# Fitting a nanobody to an acidic PepSY protein

How do you grip a surface covered in negative charge? The target here, a PepSY domain-containing protein from an unclassified Mesorhizobium, is rich in aspartate and glutamate, with hydrophobic side chains scattered among them across helices, strands and loops. Carboxylates are costly to take out of water, so a binder has to offer them partners or leave them exposed while still finding something to pack against.

The target sequence: MNDNEADERVAFALGITVEELAELDWDITDNSSDDGLLYSYIVTVQPDGPPHIVDKIDGLDPATLSVHIDANVFDEPDGPEEE

The starting nanobody, 126 residues long: DVQLVESGGGLVQAGGSLRVSCAASGRTSSLMIMGWFRQAPGKEREFVAAIFTPIDATYYADSVKGRFTISRDSAKNTVYLQMNSLKPEDTAVYYCAADERFSRRGERNPNGYRYWGQGTQVTVSS

Structure prediction before any mutation:
Amino acid sequence: MNDNEADERVAFALGITVEELAELDWDITDNSSDDGLLYSYIVTVQPDGPPHIVDKIDGLDPATLSVHIDANVFDEPDGPEEE
Amino acid sequence: DVQLVESGGGLVQAGGSLRVSCAASGRTSSLMIMGWFRQAPGKEREFVAAIFTPIDATYYADSVKGRFTISRDSAKNTVYLQMNSLKPEDTAVYYCAADERFSRRGERNPNGYRYWGQGTQVTVSS
């Protein structure tokens, strides 16, 4: 796994580029049930990020500066039959 | 909660290799980041390496890049630090750290980690 892959997958899920994500201070936690079922990940951005990038993130809660991204965002892609 | 226990420290000659381990127990399924810091006498704790658990993405301090490798055995909740080409300046207590939140750009800051081990001594003789 290359050292950019976490950034690449998060950027894609947020609808921005890796370069745009690199301008943000962000964190990620899991959103799981008590017995370990993963529902999503929660990405939170710091409030001092560039507005022109922050405004691109669909679904960002303005009160918490957080958004849920799909639980499969870090899953291995399917085999070669895709494209 | 989470407990971290380091092992594998010791005395080694310069140019040698050593592998330290960190076993996590307790409520480990929520850990997003695990890593290693080190502290030499009279110095502040400094970042060594970290691993982002969902995909095992790795991050290294410049001073160890190319010489140290962090890895993880998810089945055992254990993180390893393989240290090669050791130098006397690598002498320190090595601490395992972990957190339920991965803060990009903050992975190098010890204040970003809630859980800490007791440390294991690594001594590199010239």

All structures and binding effects here come from computation, not from measurements at the bench. Residues are numbered sequentially along each chain, without an antibody numbering scheme. Each candidate adds one mutation to the current lead, the best design so far, and is compared with it.

## 1. Phe102Leu

Does Phe102Leu compromise recognition of the target?

Result: Yes, predicted recognition is severely compromised. The binder's Phe102, in CDR3, rests against Ile28 on a target strand, and their backbones share a hydrogen bond. With leucine, the model cannot place the binder reliably, so there are no new contacts to inspect. The broad aromatic ring may provide a fit that a smaller, branched side chain cannot. The starting design remains the lead.

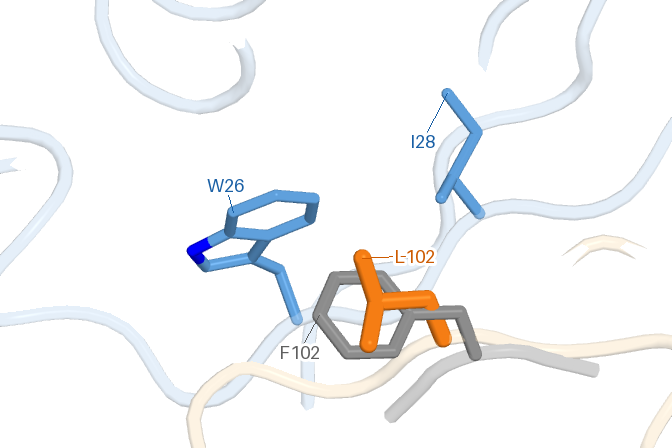
Phe102Leu beside target Trp26 and Ile28, with the old side chain in gray, the new one in orange and target residues in blue. Each close-up shows one of several predicted models, with close polar atoms joined by dashes; a bond that most other predictions lack is treated as absent in the text.

## 2. Ser30Gln

For binding to the target, is the Ser30Gln variant an upgrade or a downgrade?

Result: Neither; it is a predicted sideways move. The binder's Ser30, in CDR1, only grazes target Asp30. The longer glutamine also reaches target Ser32, but both contacts are faint and apparently add little. The lead is unchanged.

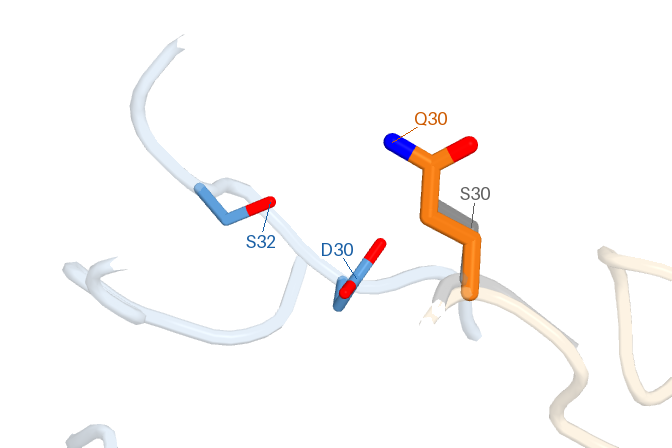
Ser30Gln with target Asp30 and Ser32.

## 3. Pro54Met

Does Pro54Met make the binder–target association less stable?

Result: Yes, the modelled association becomes less stable. Pro54, in the binder's CDR2, leans on target Phe74. Methionine keeps that contact and adds target Tyr41, so the contacts alone do not explain the loss. Perhaps proline's rigid ring helps hold the loop in shape. Proline stays.

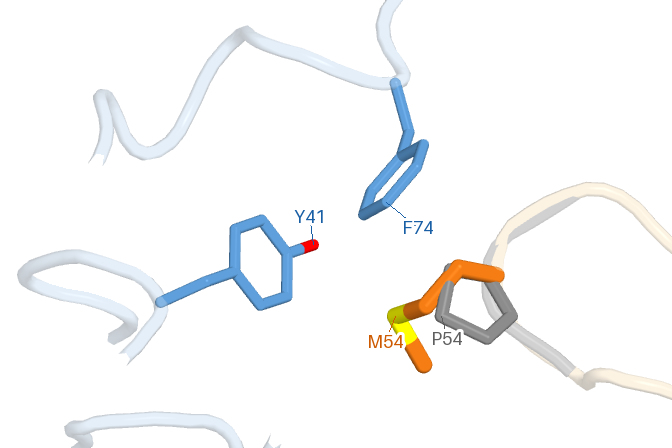
Pro54Met with target Tyr41 and Phe74.

## 4. Tyr59Arg

Does Tyr59Arg compromise recognition of the target?

Result: No, recognition is predicted to improve. The binder's Tyr59, in CDR2, merely brushes target Asp3 and Ala6. Arginine lies against Asp3, forms a salt bridge with it and hydrogen-bonds to its backbone. Giving this acidic loop residue a positive partner is the likely benefit.

Other contacts shift too. The binder's Phe102 gains target Trp26, while its Phe52 leaves target Ile28 and its Arg104 loses a backbone hydrogen bond to Trp26. Binder Arg105 moves its hydrogen bond from the backbone of target Ala22 to that of Glu23, and settles against Asp25. This candidate becomes the current lead.

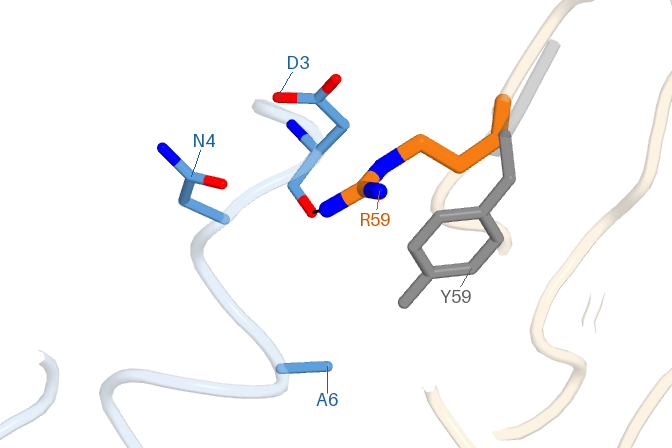
Tyr59Arg with target Asp3, Asn4 and Ala6.

## 5. Ser30Gly

Is the Ser30Gly variant an upgrade or a downgrade for binding?

Result: Neither, according to the prediction. Glycine skims target Asp30 just as the binder's serine does. Removing the side chain costs nothing evident, which suggests that the hydroxyl does little work here. The lead keeps Ser30.

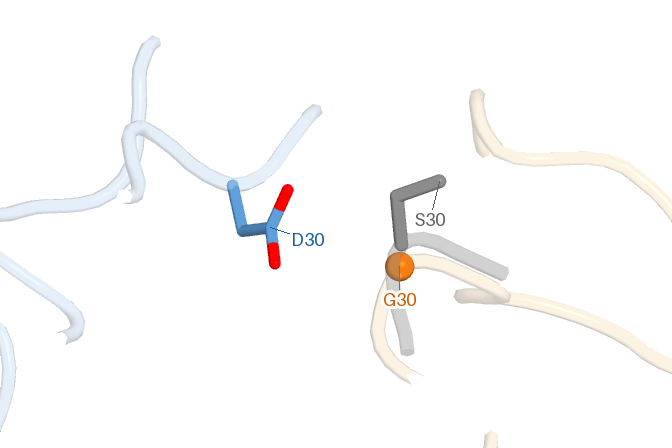
Ser30Gly with target Asp30.

## 6. Phe102Gly

Does Phe102Gly make the association less stable?

Result: Yes, it is predicted to become far less stable. Glycine preserves the backbone hydrogen bond to target Ile28 but gives up the ring's packing on Trp26 and Ile28. Elsewhere, binder Phe52 regains Ile28, and binder Arg59 loses its hydrogen bond to the Asp3 backbone. The backbone link at position 102 seems insufficient without a side chain covering the hydrophobic surface beside it. Phe102 stays.

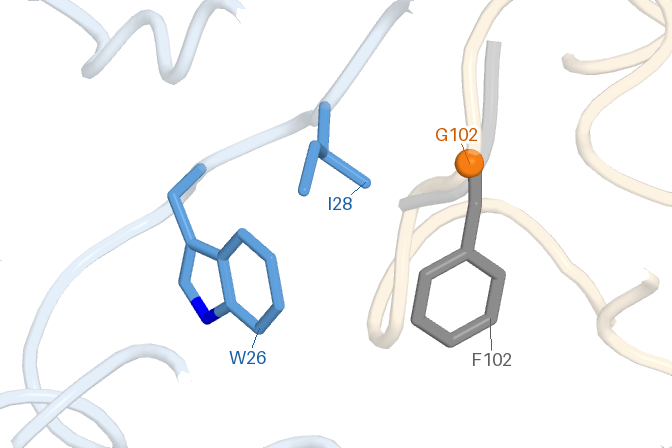
Phe102Gly with target Trp26 and Ile28.

## 7. Arg101Lys

Does Arg101Lys compromise recognition of the target?

Result: No, computed recognition is essentially unaffected. Arg101, in the binder's CDR3, lies across target Asp27 and Thr29 and forms a salt bridge with Asp27. Lysine retains the packing and the positive charge but loses the bridge, so that particular pairing appears dispensable. The lead keeps arginine.

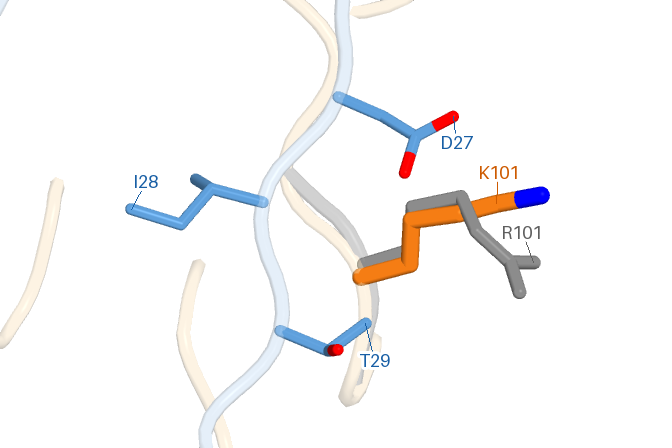
Arg101Lys with target Asp27, Ile28 and Thr29.

## 8. Phe52Val

For binding, is the Phe52Val variant an upgrade or a downgrade?

Result: A large predicted downgrade. The binder's Phe52, in CDR2, sits against Ala6 on a target helix and Phe74 on a loop. Valine loses Phe74 and hardly reaches Ala6, probably leaving a gap in this hydrophobic patch. Binder Ile55 picks up target Arg9, while binder Arg105 loses its hydrogen bond to the Glu23 backbone. The mutation is dropped.

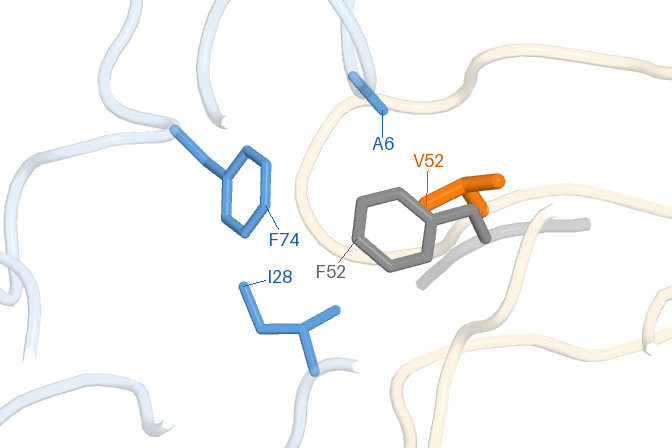
Phe52Val with target Ala6, Ile28 and Phe74.

## 9. Ile55Met

Does Ile55Met make the binder–target association less stable?

Result: No, the modelled association becomes more stable. The binder's Ile55, in CDR2, contacts target Met1, Glu5, Ala6 and Phe74. Methionine gives up Met1, keeps the rest and extends to Arg9, while the neighbouring binder Pro54 gains target Tyr41. A longer, unbranched side chain may follow the helix surface better, since even charged residues have carbon stems to pack on. The new lead carries Tyr59Arg and Ile55Met.

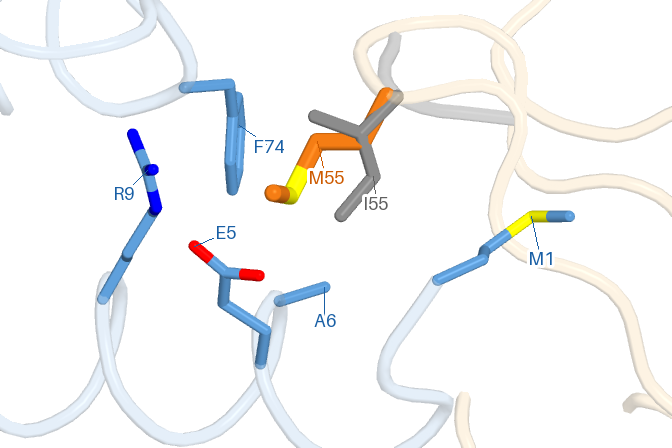
Ile55Met with target Met1, Glu5, Ala6, Arg9 and Phe74.

## 10. Phe102Leu

On the current lead, does Phe102Leu compromise recognition?

Result: Yes, predicted recognition is compromised, though less severely than in the starting design. Leucine keeps the packing and backbone hydrogen bond with target Ile28 but loses Trp26. Binder Arg59 gains a salt bridge to target Asp7, and binder Arg104 recovers its backbone hydrogen bond to Trp26, yet these do not make up the difference. As with glycine, the missing ring is the likely cause. Phe102 is retained.

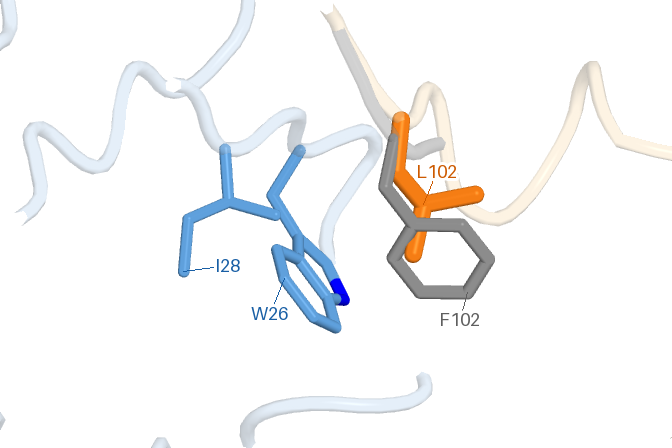
Phe102Leu with target Trp26 and Ile28.

## 11. Phe52Pro

Is the Phe52Pro variant an upgrade or a downgrade for binding?

Result: A steep downgrade in the prediction. The binder's phenylalanine spans target Ala6 and Phe74, whereas the proline variant yields no trustworthy binding arrangement. Proline may distort the backbone, but valine also fares badly here, so loss of the large ring is the simpler shared explanation. The lead stands.

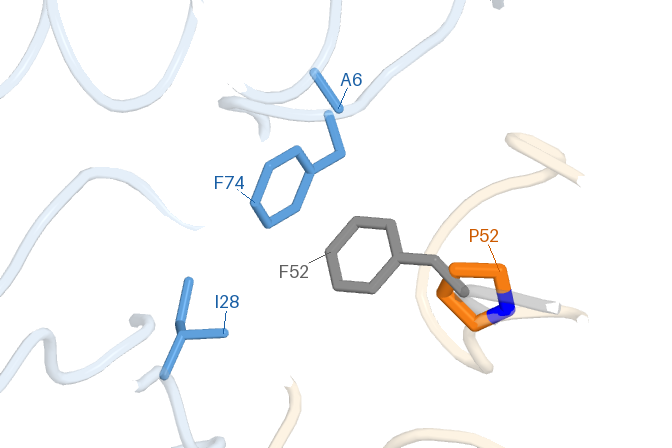
Phe52Pro with target Ala6, Ile28 and Phe74.

## 12. Ser30Gly

With Met55 in the binder, does Ser30Gly make the association less stable?

Result: No, computed stability is about the same. Serine and glycine again make only glancing contact with target Asp30, so the change in CDR2 seems not to have given this CDR1 position a larger role. Serine stays.

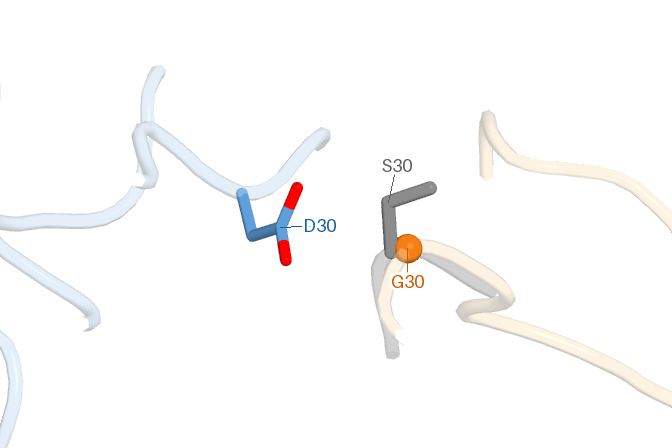
Ser30Gly with target Asp30.

## 13. Glu100Arg

Does Glu100Arg compromise recognition of the target?

Result: No, recognition is predicted to be unaffected. Reversing a negative charge might seem attractive against an acidic protein, but in the binder's CDR3 both Glu100 and its replacement only skirt target Ile28 and Thr29. Arginine forms no salt bridge, which may be why its charge brings no gain. Binder Ser30 acquires a hydrogen bond to target Asp30 without evident benefit. The lead is unchanged.

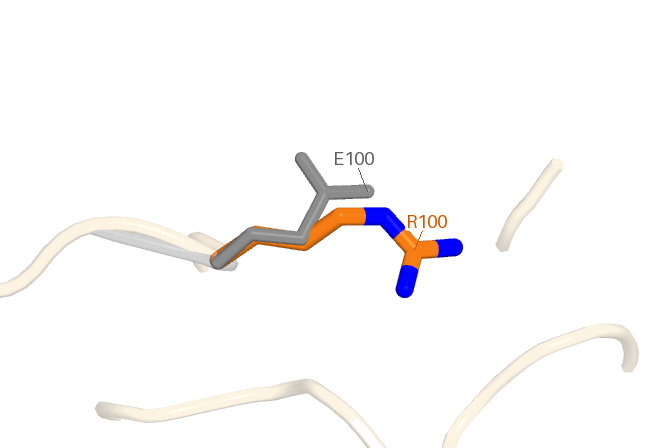
Glu100Arg, with no target residue close enough to be drawn.

## 14. Arg101Lys

On the current lead, is the Arg101Lys variant an upgrade or a downgrade?

Result: Neither; predicted binding holds level. In this background, the binder's Arg101 rests on target Asp27 and Thr29 without a salt bridge, and lysine does likewise. Either long, positive side chain seems to suit this stretch of strand. Arginine remains.

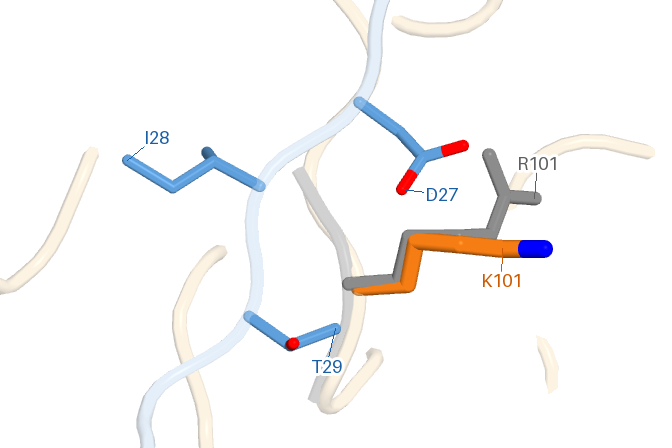
Arg101Lys with target Asp27, Ile28 and Thr29.

## 15. Ser30Asn

Does Ser30Asn make the binder–target association less stable?

Result: No, modelled stability hardly changes. Asparagine packs against target Asp30, which the binder's serine only grazes. Closer contact with a carboxylate need not help, perhaps because it displaces water that already serves the charge well. The mutation is not carried forward.

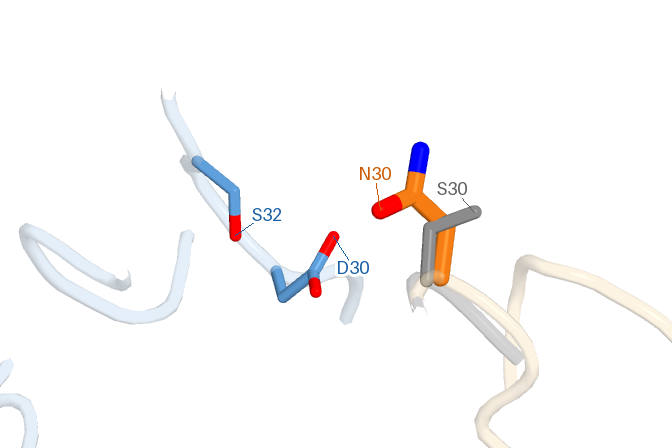
Ser30Asn with target Asp30 and Ser32.

## 16. Glu100Leu

Does Glu100Leu compromise recognition of the target?

Result: No, computed recognition is about the same. Leucine stays at the fringe of target Ile28 and Thr29, as the binder's glutamate does, and binder Ser30 again gains a hydrogen bond to target Asp30. Negative, positive and hydrophobic residues all fare alike at position 100, suggesting that it lies too far out to matter much. Glu100 stays.

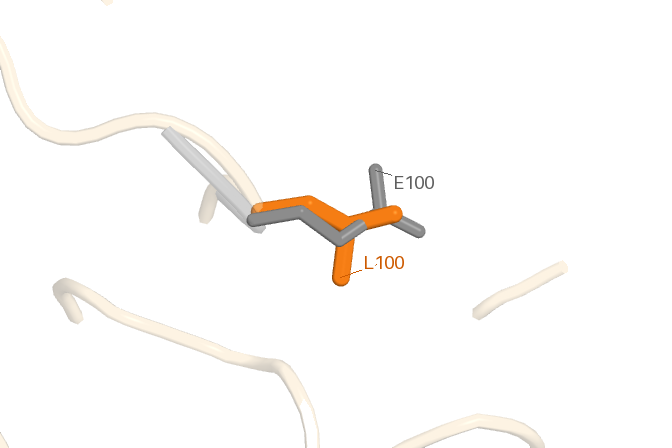
Glu100Leu, with no target residue near enough to be drawn.

## 17. Ser29Glu

For binding, is the Ser29Glu variant an upgrade or a downgrade?

Result: Neither; the model shows a sideways move. Ser29, in the binder's CDR1, lightly touches target Asp30 and Gly36, and glutamate keeps only the faint Asp30 contact. The added negative charge may be tolerated because it can remain in water at the rim of the interface. The lead keeps serine.

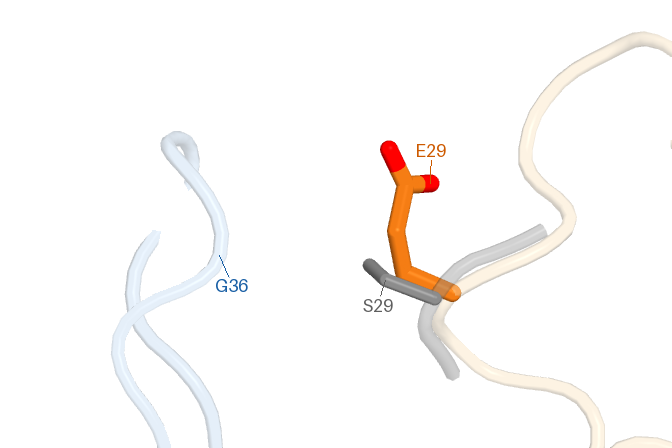
Ser29Glu with target Gly36.

## 18. Gly112Ala

Does Gly112Ala make the binder–target association less stable?

Result: No, the association is predicted to become more stable. Neither glycine nor alanine at this CDR3 position makes lasting contact with the target. However, binder Arg104 now packs against target Asp7 and regains its backbone hydrogen bond to Trp26. Alanine allows fewer backbone conformations than glycine, so it may steady the loop from a distance. Gly112Ala joins the lead.

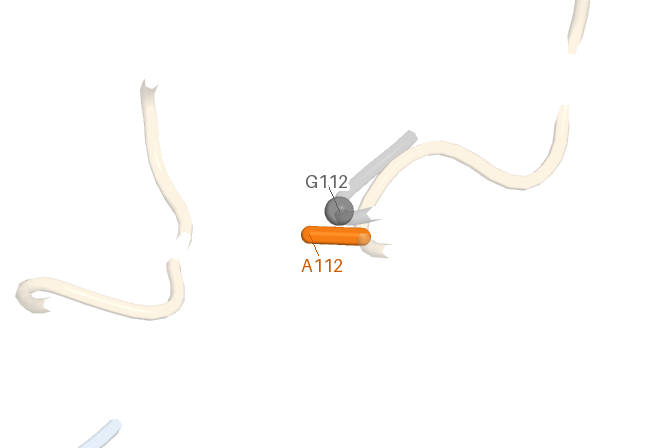
Gly112Ala, with no target residue close enough to be drawn.

## 19. Arg105Tyr

Does Arg105Tyr compromise recognition of the target?

Result: Yes, predicted recognition suffers badly. In the current lead, Arg105 of CDR3 hydrogen-bonds to the backbones of target Ala22 and Glu23 and lies against Asp25. Tyrosine packs on Ala22 and keeps a hydrogen bond to its backbone, but loses Glu23 and Asp25. Backbone carbonyls and nearby acids probably suit arginine's positive, donor-rich tip much better than a neutral ring. Arg105 stays.

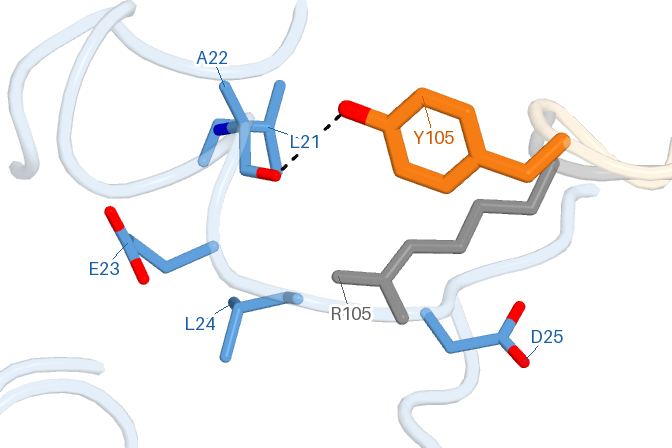
Arg105Tyr with target Leu21, Ala22, Glu23, Leu24 and Asp25.

## What this target wants from a binder

The best design combines Ile55Met, Tyr59Arg and Gly112Ala. It is predicted to bind far better than the starting nanobody, with a confidently modelled interface.

Its sequence: DVQLVESGGGLVQAGGSLRVSCAASGRTSSLMIMGWFRQAPGKEREFVAAIFTPMDATRYADSVKGRFTISRDSAKNTVYLQMNSLKPEDTAVYYCAADERFSRRGERNPNAYRYWGQGTQVTVSS

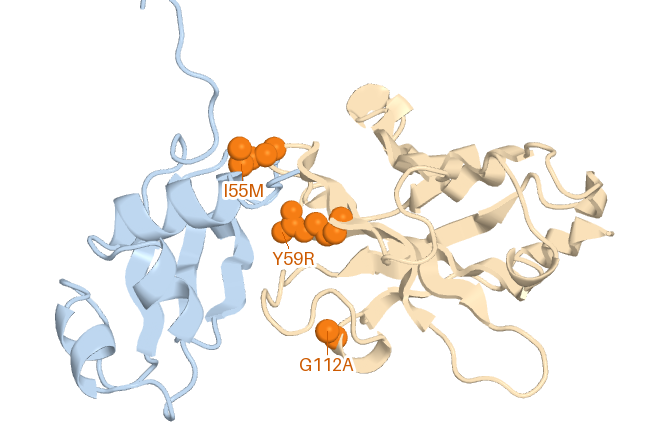
The final complex, with the target in pale blue, the binder in pale orange and side chains that differ from the start as orange spheres.

The predictions favor a hydrophobic center built on the binder's Phe52, against target Ala6 and Phe74, and Phe102, against Trp26 and Ile28. Around these rings, they favor proline at 54 and flexible methionine at 55, along the target helix. Binder Met32 also covers target Ile28, Thr29 and Tyr41, although it is never varied.

Positive charge is favored where it has a partner: binder Arg59 at target Asp3, and Arg105 by Ala22, Glu23 and Asp25. Binder Arg104, also never varied, forms a salt bridge with target Asp7 and pairs its backbone with Trp26. Position 101 accepts arginine or lysine over target Asp27 and Thr29, and alanine is preferred to glycine at 112, possibly as support for CDR3.

The predictions argue against shrinking either phenylalanine, putting methionine at 54 or trading Arg105 for tyrosine. Binder positions 29, 30 and 100 tolerate every substitution tried but reward none, so extra charge or bulk at the rim is not expected to help by itself.